Scientist: The target is the copper chaperone CopZ from Bacillales: MTKQIQLQVSGMSCQSCVKSVTESAMALDGVENVDVSLEGGSVEIAFDESKTDMGSIAEAIEEQGYEVGMFQE

The starting minibinder is: PSSREIDRAIEEIAAVMRRIAPKLARVMRRNLRSAARQARRRLSDREILEALRIILERAREEERRVSPGDQRAKERAFMEVMRLIRRLLMQ

The two are predicted to dock like this:
Amino acid sequence: MTKQIQLQVSGMSCQSCVKSVTESAMALDGVENVDVSLEGGSVEIAFDESKTDMGSIAEAIEEQGYEVGMFQE
Amino acid sequence: PSSREIDRAIEEIAAVMRRIAPKLARVMRRNLRSAARQARRRLSDREILEALRIILERAREEERRVSPGDQRAKERAFMEVMRLIRRLLMQ
């Protein structure tokens, strides 16, 4: 089952940040789509709940040096 | 109520979340600290502590309901606590 969430992410300031966040999240098995908004400081993620979870996605983004904040569905 | 009591309540909530969803506990603690700081513009320390105690009670209730290995229940528990933070501290 595919779930969509929106994360607030701090520390994204440039185009290479968008690529880094997108690539790190998409590398997780089960992540189907990642849409980053630099101006909003947010990331929308569609993922398969049977393959991955919100915690693994948050860890992947934070490992790149960004801070994950408020989650929304 | 003092700022130490508020900090302790936040740490107690974070400790519950470490047991439920360890990957998300730092996110929860960060959001609680930020929300409480912002809430001081509208709420007294007493009101903030009361909200945190309600959130803590909810987190403990969610912990009792979550089965080991049920990842979806763990995520629902996290989101319920986040929703309560938004309702009580961010509005």

All structures and binding effects here are computed rather than measured.

Is the binder's R72→A + E75→D variant expected to keep, gain or lose binding?

Colleague: It likely gains a great deal and becomes the parent sequence. Both sites lie in binder helix 4. Alanine gives up a salt bridge to target E49, while the shorter aspartate keeps a hydrogen bond to target M54's backbone and sits near acidic target D53 but no longer E49. Binder K23 also gains a salt bridge to target E59. Reduced repulsion may help, though neither mutation is tested alone.

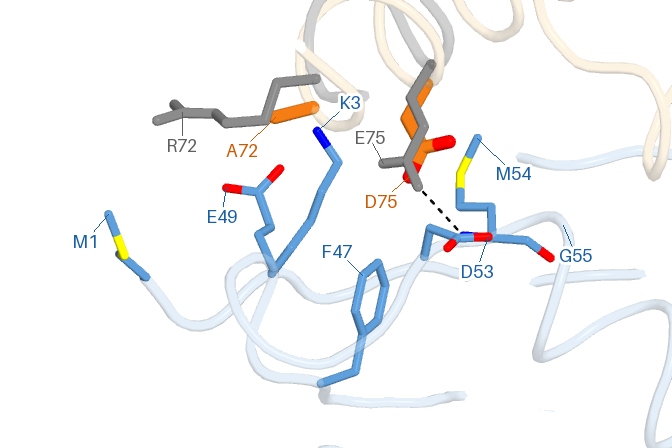
R72→A + E75→D near target E49, D53 and M54, with old side chains gray, new ones orange and target residues blue. In every panel, a dashed line is a polar contact in that particular model; a bond that most other predictions lack is treated as absent in the text.

Scientist: Which way does D75→P + R86→G shift predicted affinity?

Colleague: Sharply downward, with no reliable bound arrangement. Binder D75 and R86 hydrogen-bond to the backbone of target M54 and F71, respectively. Proline and glycine cannot supply those side-chain bonds, and both tend to destabilize helices.

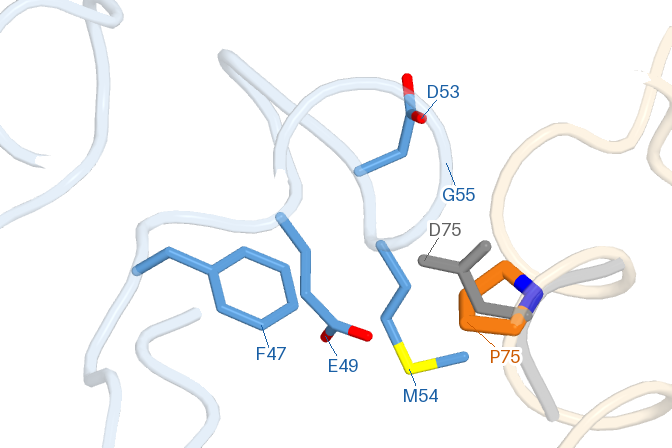
D75→P, laid onto the parent's pose, near target D53 and M54.

Scientist: Does M28→F + D75→E strengthen the binder's hold?

Colleague: No, predicted binding weakens. Neither residue at binder position 28, in helix 2, makes lasting target contact. Glutamate adds a backbone hydrogen bond to target G55 but presses against target D53, and binder K23 loses its salt bridge. Crowding like charges may outweigh the extra bond.

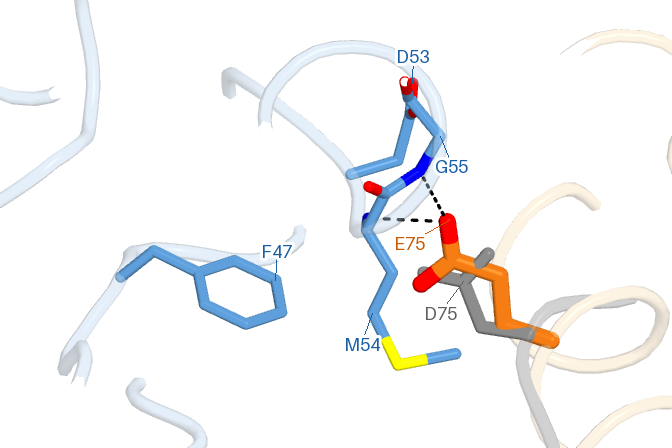
D75→E beside target D53, M54 and G55.

Scientist: Tell me if L24→I + A72→I compromises binding.

Colleague: Yes, it is predicted to. In binder helix 2, L24 nestles against target M54, G55 and F71; isoleucine, branching nearer the backbone, misses F71. Binder I72 lays a nonpolar group against charged target E49, and binder K23's salt bridge disappears. Either mutation could be responsible.

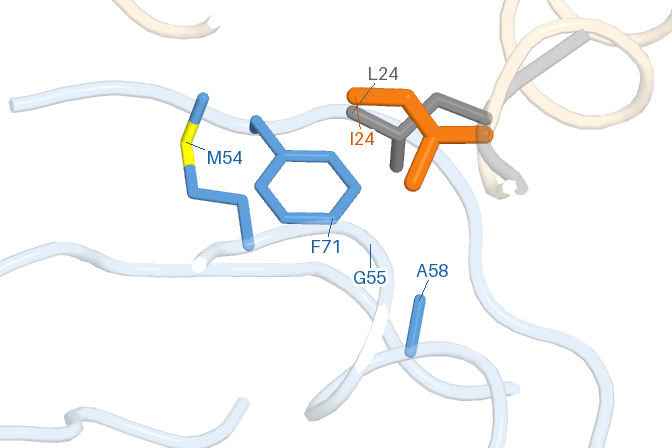
L24→I among target M54, G55 and F71.

Scientist: Should S34→N + R83→K keep, gain or lose binding?

Colleague: It likely gains, and this candidate becomes the parent sequence. These binder positions, in helices 2 and 4, have no persistent target contact before or after, so contacts don't explain the improvement.

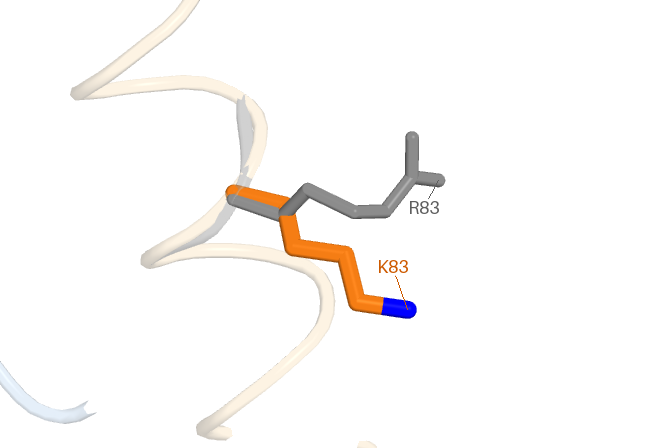
R83→K, with no target residue close enough to draw.

Scientist: Predict how L24→I + R30→Q shifts affinity.

Colleague: It likely drops steeply, and the model cannot place the binder with confidence. In the parent, R30 of helix 2 forms salt bridges with target E62 and E67 and hydrogen-bonds to target V68's backbone. Neutral glutamine cannot form salt bridges, and isoleucine may again fit poorly at binder position 24.

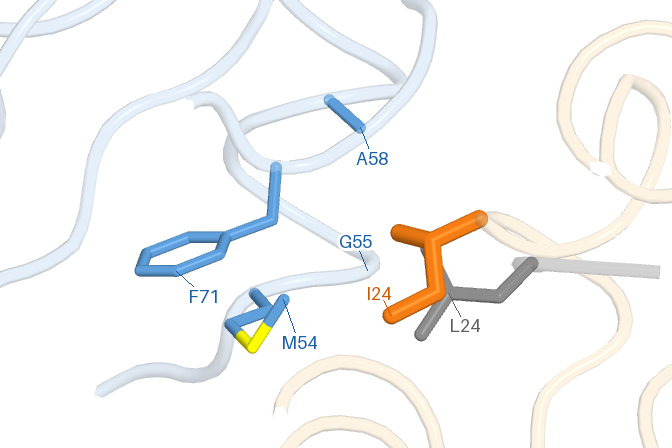
L24→I near target M54, A58 and F71.

Scientist: Does L24→M + D75→E tighten binding?

Colleague: No, predicted binding is far weaker, with no dependable docking. Binder L24 and D75 both touch target M54. A more flexible methionine and a longer acid might disturb that shared patch, but their effects can't be separated.

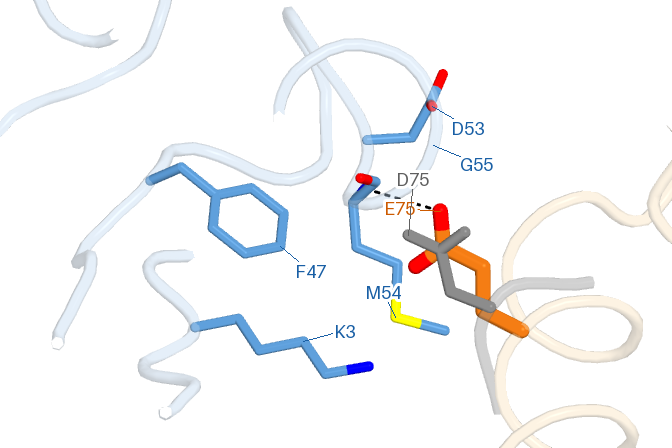
D75→E near target F47, D53 and M54.

Scientist: Is binding compromised by K23→H + N31→T?

Colleague: No, it is expected to stay about level, so the parent stands. In binder helix 2, histidine replaces the salt bridge to target E59 with a hydrogen bond and drops the bond to target S56. Threonine loses asparagine's backbone bonds to target G69 and M70 but still touches M70. Binder I85 reaches target M70, while binder R86 leaves it and binder F78 leaves target M54. Gains and losses may cancel.

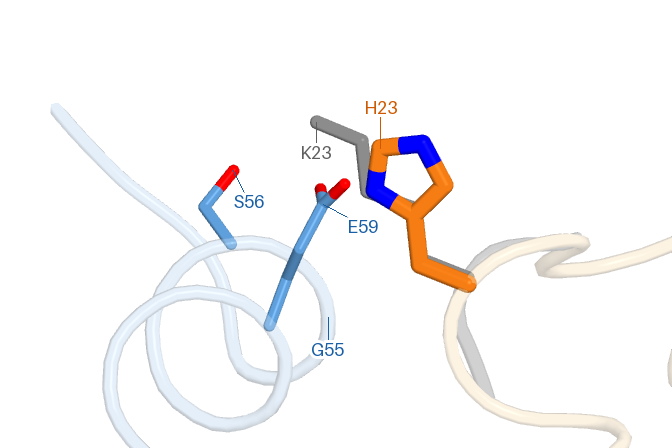
K23→H beside target G55, S56 and E59.

Scientist: What should R26→Q + R30→H do to binding?

Colleague: It likely loses some. Both parent arginines, a helical turn apart, pair with target E62. Glutamine makes no lasting contact, and histidine merely rests against target E67. This acidic patch appears to prefer long, positive side chains.

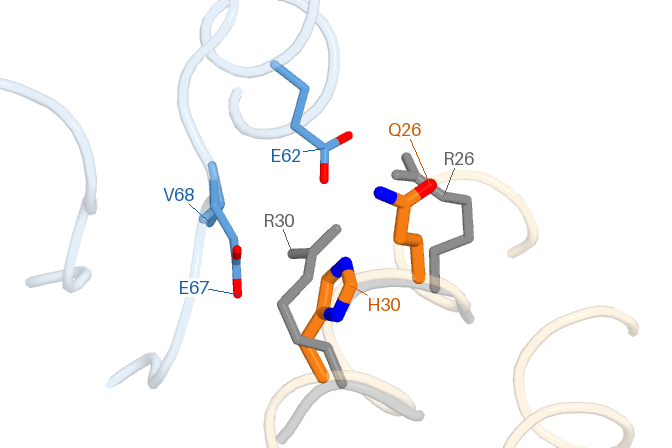
R26→Q + R30→H facing target E62, E67 and V68.

Scientist: In which direction does R30→K + F78→L move affinity?

Colleague: Far downward, by prediction. Lysine keeps the salt bridge to target E67 but loses target E62 and V68, perhaps because one amino group cannot span what arginine's broad tip does. In binder helix 4, leucine retains target M54 but loses target F71. Binder V27 also leaves F71, though binder M82 reaches it, and binder K23 leaves target E59. The loss cannot be pinned on either mutation.

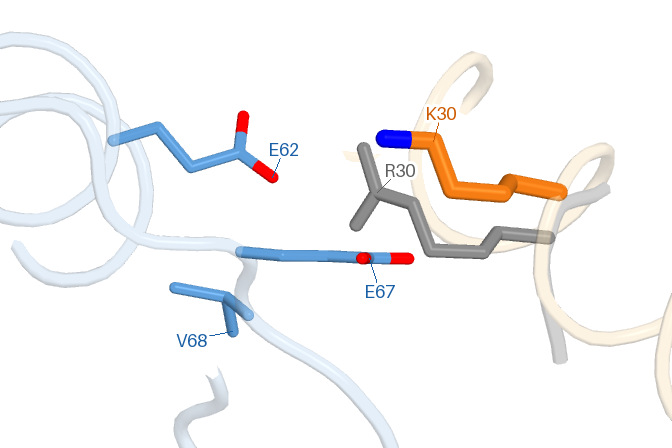
R30→K near target E62, E67 and V68.

Scientist: Does R30→S strengthen the interaction?

Colleague: No, modelled binding gets weaker. Serine offers a hydrogen bond to target E67 in place of the salt bridges and the backbone bond to target V68. This single mutation shows that arginine itself contributes, probably through both charge and reach.

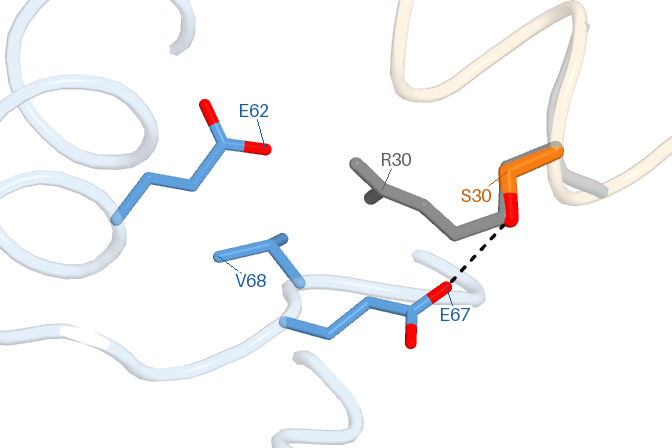
R30→S near target E62, E67 and V68.

Scientist: Tell me whether D7→E harms binding.

Colleague: No, predicted binding is essentially unchanged, and the parent stays. The charge is conserved, and this site in binder helix 1 engages the target with neither residue.

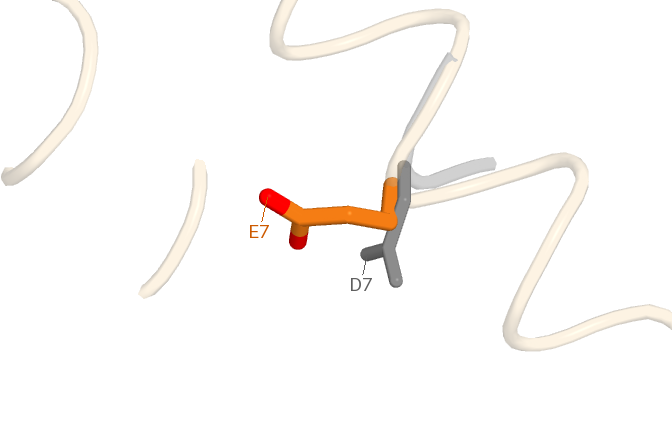
D7→E, with no target residue within drawing range.

Scientist: Is R30→Y + D75→E expected to keep, gain or lose binding?

Colleague: It likely loses heavily. Tyrosine hydrogen-bonds to target S10 and lies against target E67 and G69, but forms no salt bridges. Glutamate again crowds target D53. Binder K23 loses its salt bridge, binder N31 its bond to target G69, and binder F78 its contact with target M54. The new contacts seem a poor substitute for favorable charge pairing.

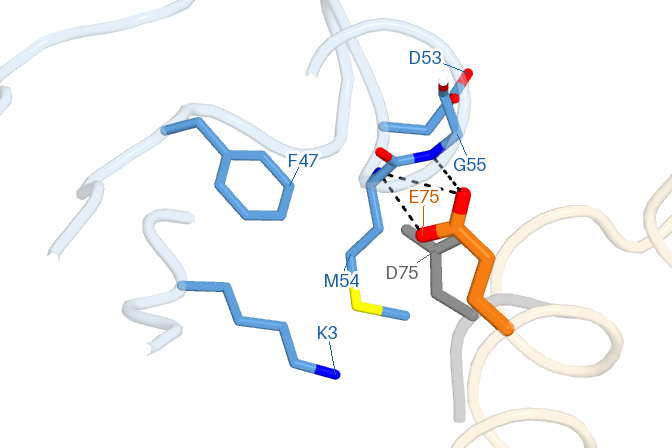
D75→E next to target D53, M54 and G55.

Scientist: Predict the effect of R76→I + M79→A on affinity.

Colleague: It likely falls sharply, leaving no trustworthy bound structure. In binder helix 4, R76 has no regular target contact, whereas M79 spans target M54, F71, Q72 and E73. Alanine is too small to fill that space, which is the likelier explanation, though isoleucine may contribute.

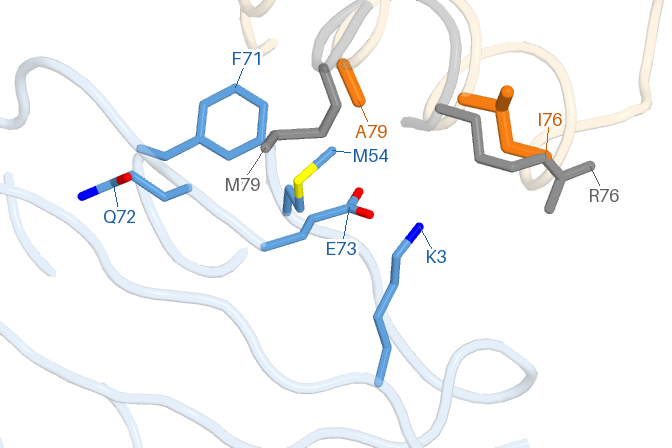
R76→I + M79→A near target M54, F71, Q72 and E73.

Scientist: Does M82→Y improve the binder's grip?

Colleague: No, predicted binding is much weaker. Tyrosine in helix 4 still touches target M70, as methionine does, but binder N31 loses its backbone bonds to target G69 and M70 and its contact with M70. The bulky, rigid ring may push the neighboring binder helix off that strand.

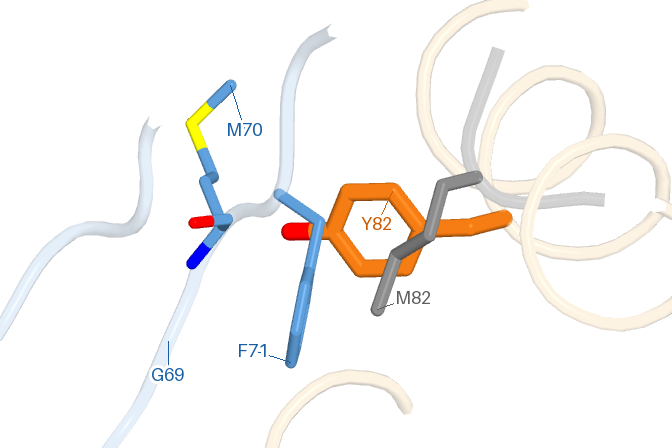
M82→Y beside target G69, M70 and F71.

Scientist: Does N31→V compromise binding?

Colleague: It doesn't; predicted binding is much stronger, and the mutation is carried forward. Valine forfeits asparagine's backbone hydrogen bonds yet stays against target G69 and M70. Binder I85 gains contact with target M70, while binder F78 leaves target M54. A compact nonpolar group seems to suit this surface. The similarly shaped threonine brought no gain, but it carries a hydroxyl, missed target G69 and came with K23→H.

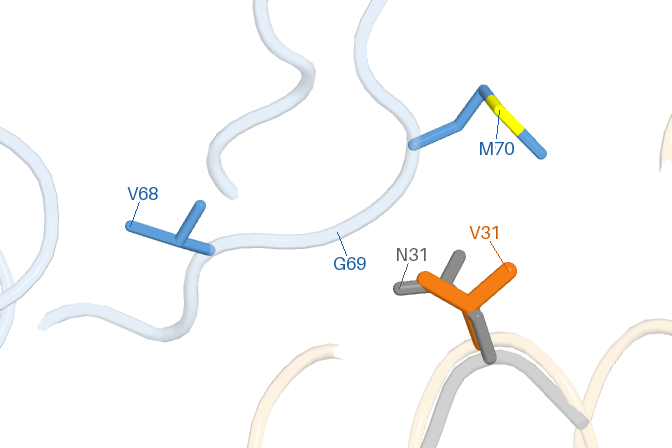
N31→V against target V68, G69 and M70.

Scientist: Which candidate is best overall?

Colleague: That one, combining N31→V + S34→N + R72→A + E75→D + R83→K. It is predicted to bind far better than the start, with a confidently modelled interface: PSSREIDRAIEEIAAVMRRIAPKLARVMRRVLRNAARQARRRLSDREILEALRIILERAREEERRVSPGDQAAKDRAFMEVMKLIRRLLMQ

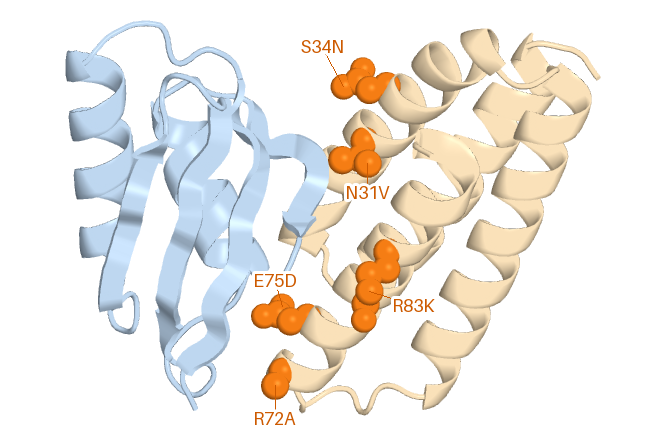
The final complex, with the target pale blue, the binder pale orange and side chains that differ from the start as orange spheres.

Scientist: What does this target want from a binder?

Colleague: The predictions favor a nonpolar center flanked by well-placed charges on binder helices 2 and 4. Binder L24, V27, F78 and M79 gather around target F71, with L24 and M79 also covering target M54. Target M70 is best met by a compact valine at binder position 31 and a flexible methionine at 82, joined by binder I85 and M90.

At the edges, they favor arginine at binder position 30 for target E62, E67 and V68's backbone, and a short aspartate at 75, alongside alanine at 72. Binder K23 pairs with target E59, though histidine appears tolerable there.

They argue against replacing binder R30 or putting tyrosine at 82. With less certainty, because these mutations come in pairs, they also disfavor reshaping binder L24, shrinking F78 or M79, lengthening D75, and putting proline or glycine in helix 4.